Designing a nanobody against a Microvirga DUF2384 domain-containing protein

Target, the DUF2384 domain-containing protein from Microvirga: MSAAPAASIQSHDAAIVAKAVSRAAERLGLPGKVLGATIGLSEPSISRLKKGSYVLAPDSKSFELAILFLRAYRSLDAIVGGDATVAGRWLNSFNTALNARPVDAIQRITGLYQIIEYLDSRRAPL

Starting nanobody, numbered sequentially along its chain: QVQLQQSGGGLVQAGGSLRLSCAASGRTSSIQAEGWFRQAPGKEREFVGGIVRKLAAATYADSVRGRFTISRDDAKATVYLQMNSLKPEDTAVYYCATILRPRKVAIEENYDIWGQGTQVTVSS

The two are predicted to dock like this:
Amino acid sequence: MSAAPAASIQSHDAAIVAKAVSRAAERLGLPGKVLGATIGLSEPSISRLKKGSYVLAPDSKSFELAILFLRAYRSLDAIVGGDATVAGRWLNSFNTALNARPVDAIQRITGLYQIIEYLDSRRAPL
Amino acid sequence: QVQLQQSGGGLVQAGGSLRLSCAASGRTSSIQAEGWFRQAPGKEREFVGGIVRKLAAATYADSVRGRFTISRDDAKATVYLQMNSLKPEDTAVYYCATILRPRKVAIEENYDIWGQGTQVTVSS
């Protein structure tokens, strides 16, 4: 488990996280509604996030969820070798180990943790 | 080393189905993904579909999406290509191939080991 870095993160780091979230969601083909449900933001806030005009406060729950989402994304990306098309297909396909489509599971905090655990257990360093 | 042995090709009528097999031997635990490619006479070899082993996540070329399915049998170290609703345009030599490090499955140059090829002929 990673440390809880929210207390140590500056506004510069928050901007980096916001940009990374937007880029990950775009690569995965996540609709704004889905991203919003994942990190706890309204669709208008997601739209502003993607334009770079939304301030993702480092001490917010949305910032914590964004960090968890990025952890899931980085594990998925590593497993698929940077192939966003394969990653997107996986997100949208029913997964019997999760008893859900991953894209649906990430919209709940318990499901997001399940996804992180699932992906971390399958990521083997070489 | 990894070696690949293909089987299951042949002649089939348009609209029919065929399943290709690709059995791996050797250090099969090193395989990260499997892909299928095909080459029709006088044409460049093209991507058909690929599957990432650890996620069982597959992607397909647009020309075969919805008609072809990739599956794996881990116990037999074998990957399959189920081809349904076959068209004369699907006539080609089909190749299976494997990637030994995480890389994109649609890029031919990422594949390290190739099967010998299997002829599929779809008559009208």

All structures here are computed, and every verdict rests on a predicted interface score rather than a measured affinity.

1. What happens with A57→F and K104→H, where the binder's A57 in CDR2 rests on target W90 and its K104 in CDR3 lies against target G82 and D83? The mutant ranks better and becomes the reference, on which further changes are made. F57 spreads across target V86, R89, W90 and S93, while H104 keeps the lysine's packing and hydrogen-bonds to the G82 backbone. Binder L55 gains target L76 and binder T59 bonds to R89, though binder V52 loosens from V86 and binder V105 loses its backbone bond to D83. The phenyl ring probably buries more surface than alanine, but either change could drive the gain.

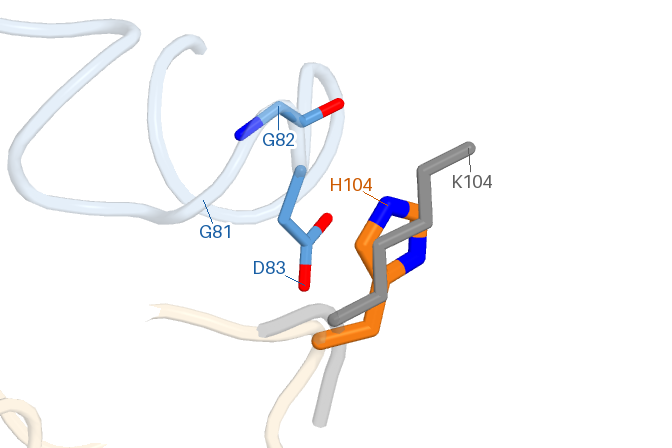
K104→H beside target G81, G82 and D83, with the old side chain gray, the new one orange and the target's residues blue. Throughout, dashed lines are the polar contacts of just the one model drawn; a bond that most other predictions lack is treated as absent in the text.

2. How do P102→Y and V105→E fare in CDR3, where the proline grazes target A78, I79 and G81, and the valine grazes D83 and V86? This pair is inferior by the score. Y102 settles against target V80 and G81, but E105 finds no lasting partner. Binder V52 and I107 gain packing, while L55 leaves target L76 and the hydrogen bonds from binder T59 and H104 disappear. Those losses may outweigh the gains.

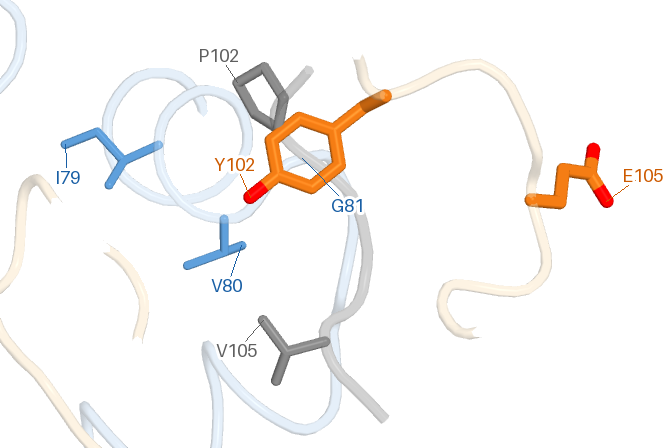
P102→Y and V105→E with target I79, V80 and G81, the old binder laid onto the new pose.

3. What about K54→G in CDR2 and R103→S in CDR3, given that the lysine leans on target R122 and the arginine brushes V80 and G81? The mutant ranks far worse and cannot be placed reliably on the target. Losing the lysine's packing or loosening the loop with glycine could contribute.

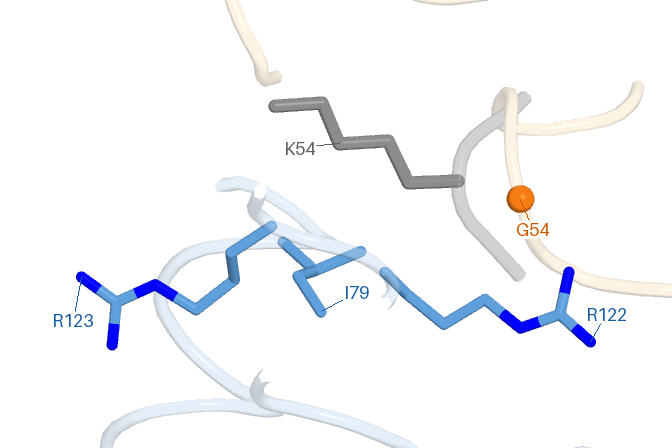
K54→G laid onto the reference pose, with target I79, R122 and R123.

4. Binder F57 covers target V86, R89, W90 and S93, and binder P102 skims A78, I79 and G81, so what follows from F57→W with P102→H? A much weaker binder is expected, with no trustworthy pose. The larger indole may not fit, or CDR3 may need proline's backbone restraint.

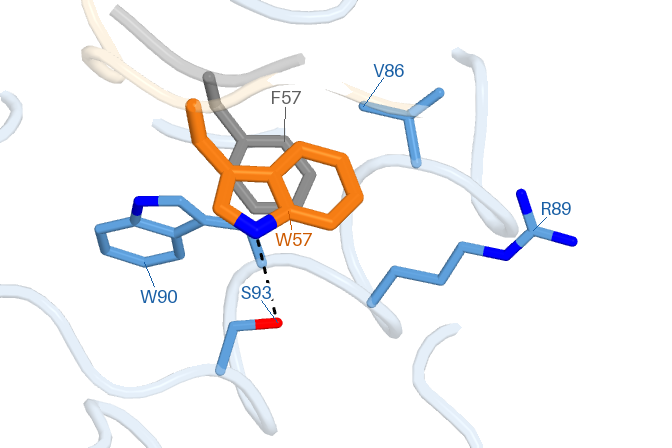
F57→W among target V86, R89, W90 and S93.

5. What if CDR2 takes V52→P, at a light contact with target I79 and V86, and F57→V, on the patch around target W90? The result is a far poorer predicted binder whose placement is uncertain. Valine lacks the ring's reach, and proline could distort the start of the loop.

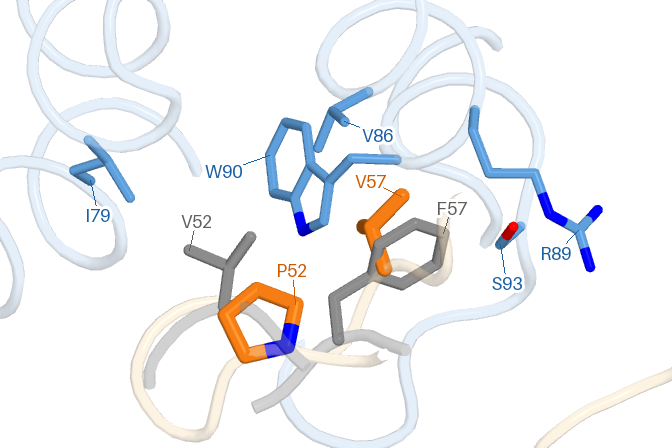
F57→V and V52→P with target I79, V86, R89, W90 and S93.

6. How does the binder respond to V52→I and P102→L, which enlarge two residues that only skim target I79 and nearby positions? It ranks far worse, and no dependable pose emerges. Extra bulk or the loss of proline's rigidity might be responsible.

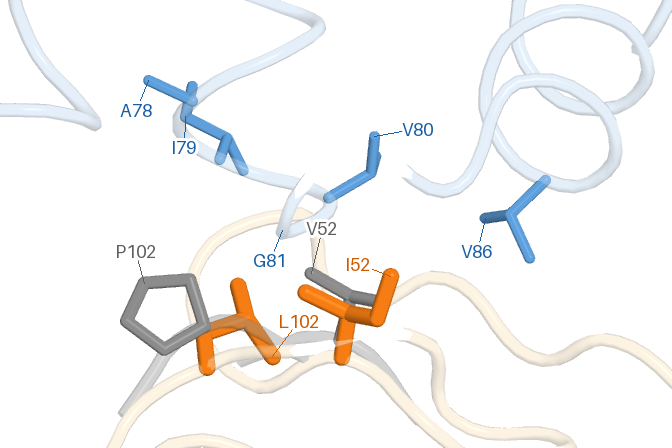
P102→L and V52→I with target A78, I79, V80, G81 and V86.

7. What comes of L55→M and F57→S, when the leucine sits on target L76, I79 and W90 and the phenylalanine shares W90? The mutant is far inferior by the score, with its contacts unresolved. A flexible methionine and a small polar serine plausibly weaken CDR2's hydrophobic face.

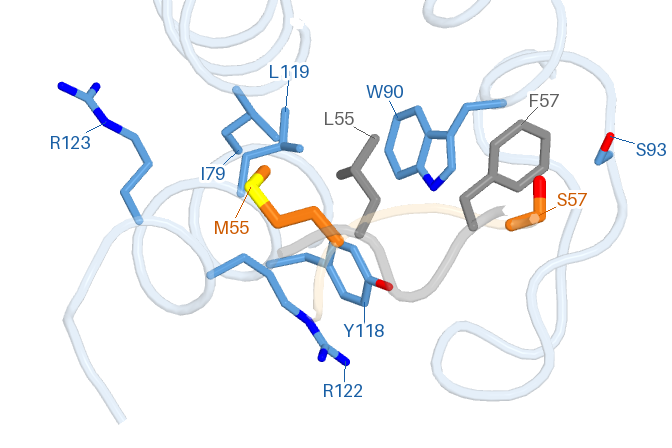
L55→M and F57→S overlaid on the reference pose, with target residues including I79, W90, S93 and Y118.

8. Where does F57→W land when paired with R103→T, replacing the ring on target W90 and an arginine that grazes target V80 and G81? It ranks far below the reference, without a reliable pose. Tryptophan is shared with mutant 4, which casts suspicion on its size without isolating it.

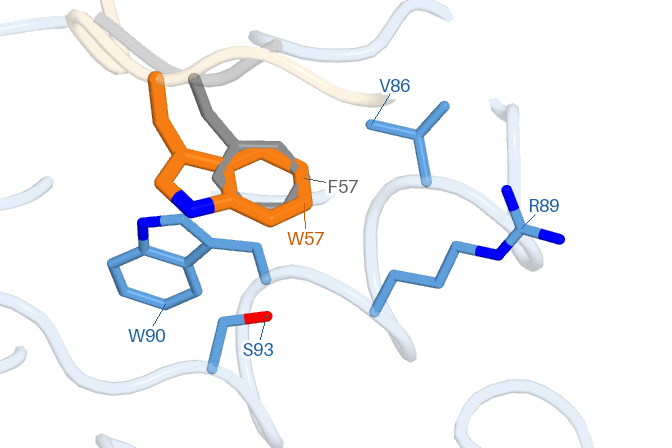
F57→W beside target V86, R89, W90 and S93.

9. And what of F57→W with H104→R, altering both the ring on target W90 and the histidine bonded to target G82? This is expected to be a much weaker binder, and its position is unsettled. Tryptophan has now fared badly with three different partners, suggesting that aromatic character alone is not enough.

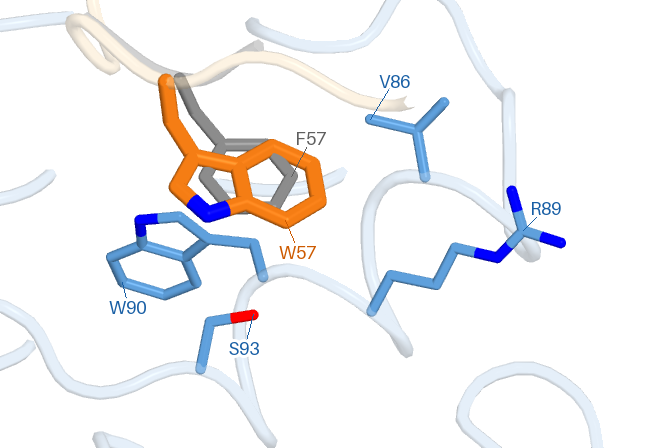
F57→W with target V86, R89, W90 and S93.

10. What do A33→S and P102→I do, when the CDR1 alanine has no stable contact and the proline lightly meets target A78, I79 and G81? Together they rank far worse. S33 remains unengaged, I102 skims the same stretch plus V80, and binder D62 gains a salt bridge to target R89. These contacts do not explain the drop.

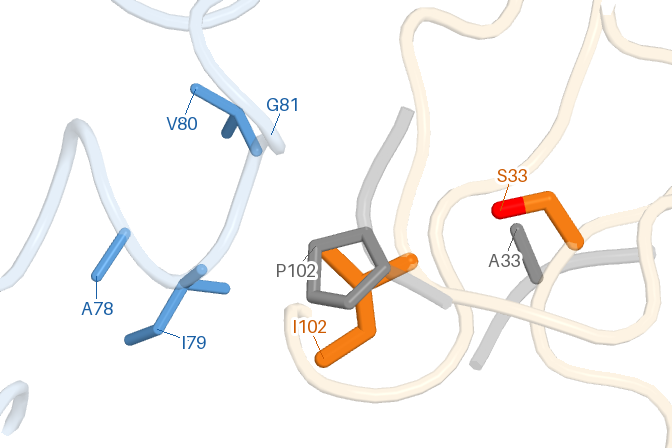
P102→I and A33→S, shown with target A78, I79, V80 and G81.

11. How do F57→L and P102→D compare with a reference whose ring lies on target W90 and whose proline brushes A78, I79 and G81? They give a much poorer predicted binder with no convincing pose. Leucine may not replace a flat ring, and aspartate would bring charge near a nonpolar stretch.

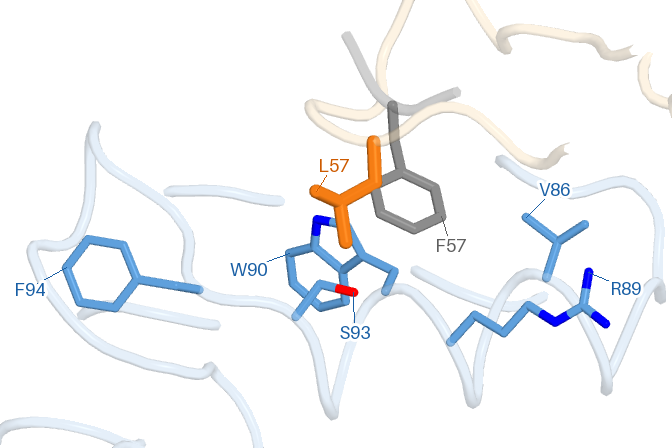
F57→L laid onto the reference pose, with target V86, R89, W90, S93 and F94.

12. What is the effect of V52→I and I107→T, where the valine grazes target I79 and V86 and the CDR3 isoleucine has no steady partner? The mutant is superior by the score and becomes the reference. I52 now nestles against target V80, while T107 stays unengaged. The added carbon may fill a hydrophobic gap, though T107 could matter indirectly. In hindsight, P102→L looks the likelier problem in mutant 6.

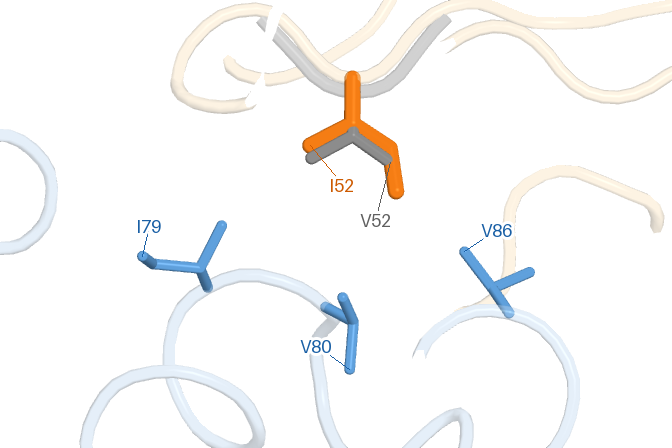
V52→I beside target I79, V80 and V86.

13. What happens when the CDR3 neighbours take P102→Y and R103→N, both at glancing contacts around target G81? The design ranks far worse, and its pose is doubtful. Every replacement of P102 so far has accompanied a decline, hinting that it shapes the loop despite touching so little.

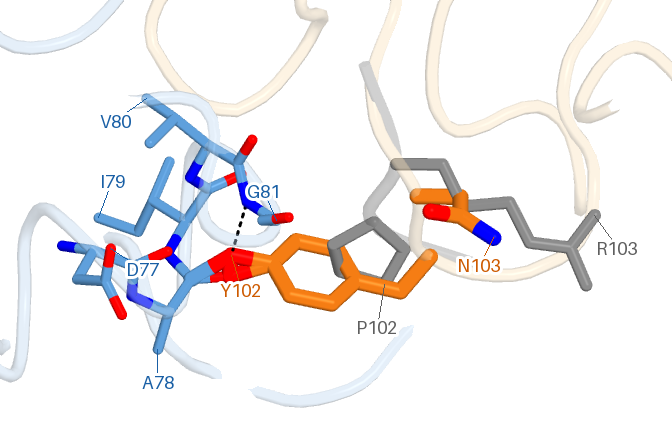
P102→Y and R103→N with target D77 through G81.

14. How does the reference take F57→A and H104→K, which restore the starting residues at contacts with the target's W90 patch and D83? It becomes far inferior by the score and has no secure placement. This agrees with mutant 1, although the two positions again change together.

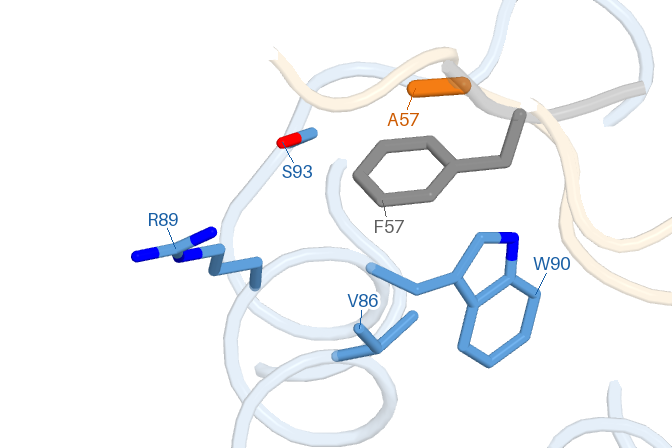
F57→A overlaid on the reference pose, with target V86, R89, W90 and S93.

15. What about S29→E and E34→D, at CDR1 positions with no steady hold on the target? This mutant is a better predicted binder and is carried forward as the reference. Neither new residue makes a lasting contact, so the interface offers no direct explanation. An effect on charge or loop shape is possible.

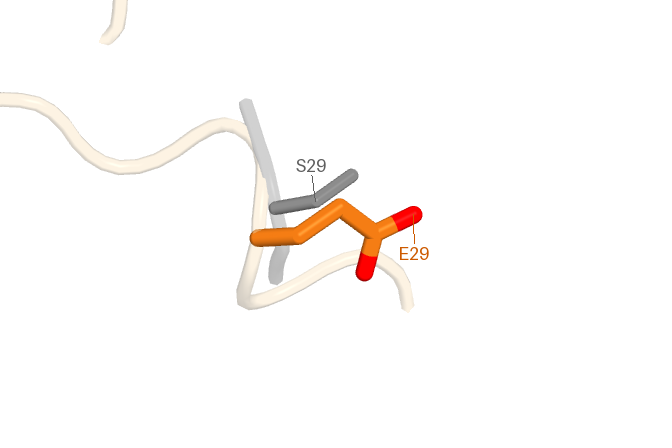
S29→E, with no target residue close enough to be drawn.

16. What results from F57→Y and V105→D, where the ring spans target V86, R89, W90 and S93 and the valine brushes D83 and V86? A far weaker binder is expected, with no clear pose. Tyrosine's hydroxyl may be hard to accommodate, and the new aspartate could repel target D83.

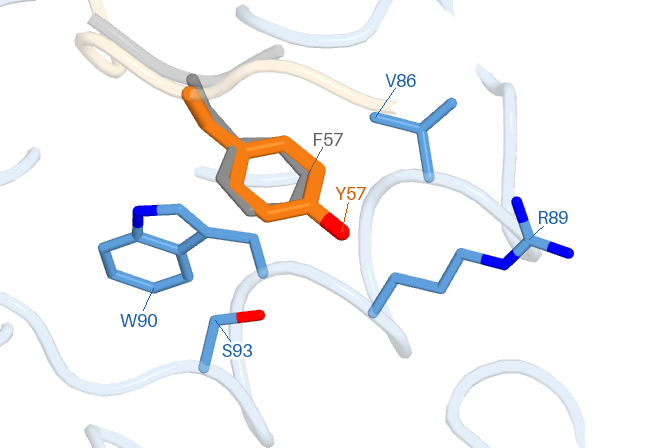
F57→Y among target V86, R89, W90 and S93.

17. How do K54→L and F57→Q fare, given that the lysine holds target R122 through packing and a backbone hydrogen bond, and the ring covers the W90 patch? They rank far worse, leaving the binding mode uncertain. Polar glutamine is probably a poor substitute for the ring, and leucine's share is unknown.

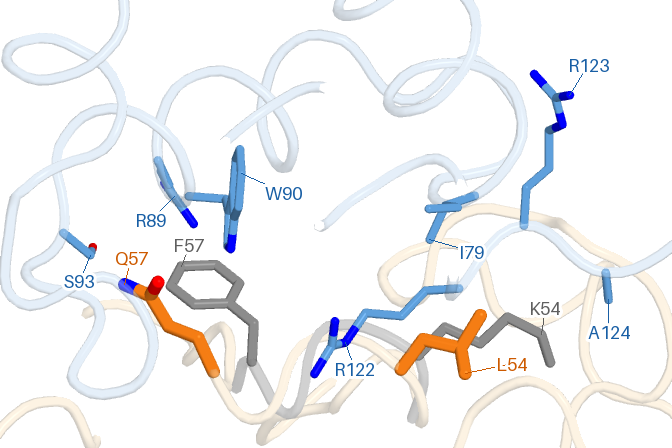
K54→L and F57→Q laid onto the reference pose, with target residues including R89, W90 and R122.

18. What follows from F57→I and H104→R, when the phenylalanine meets target V86, R89, W90 and S93 and the histidine engages G82 and D83? The mutant is far inferior by the score. The pose shifts, I57 keeps only R89 and W90, and binder T59 loses its bond to R89. R104 preserves the histidine's contacts but approaches the target's R27. Reduced packing and repulsion between the arginines may both contribute.

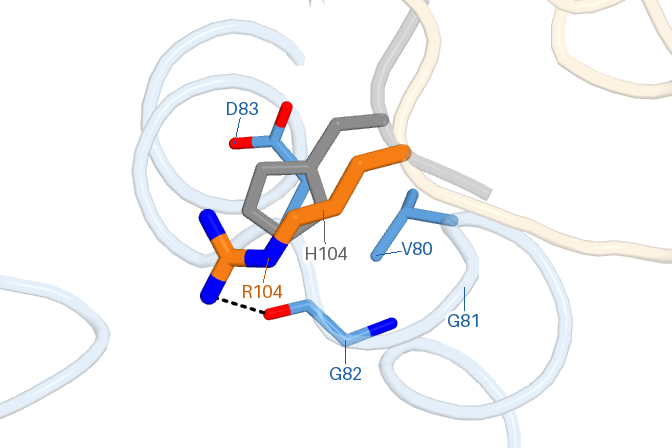
H104→R beside target V80, G81, G82 and D83.

The best design is mutant 15, which carries S29→E, E34→D, V52→I, A57→F, K104→H and I107→T. It ranks far better than the start and has a confidently predicted interface.

Its sequence: QVQLQQSGGGLVQAGGSLRLSCAASGRTESIQADGWFRQAPGKEREFVGGIIRKLAFATYADSVRGRFTISRDDAKATVYLQMNSLKPEDTAVYYCATILRPRHVATEENYDIWGQGTQVTVSS

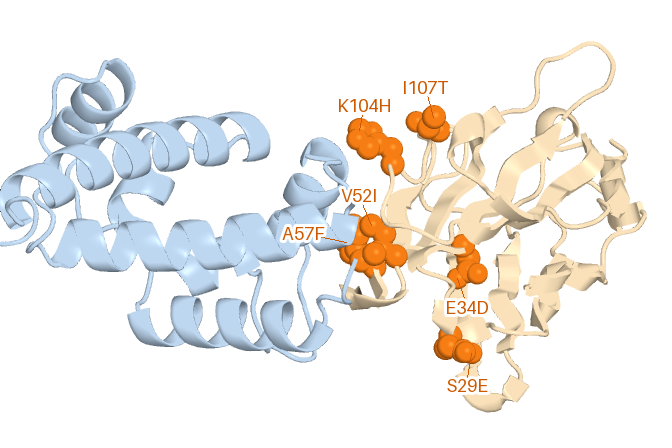
The final complex, with the target pale blue, the binder pale orange and side chains that differ from the start as orange spheres.

The predictions favor a hydrophobic CDR2 face against the target's helices: binder I52 on target V80, L55 on target L76, I79 and W90, and F57 across target V86, R89, W90 and S93. Hydrogen bonds complete the interface, from binder K54's backbone to target R122, from T59 to target R89, and from H104 in CDR3 to the backbone of target G82.

On the binder, position 57 appears to want a plain phenyl ring, since smaller, larger and more polar replacements all appear in far poorer mutants. The predictions also favor keeping proline at 102, lysine at 54 and arginine at 103, and avoiding arginine at 104 or an acid at 105, near target D83. Because every mutant carries two changes, each preference for a single residue remains an inference.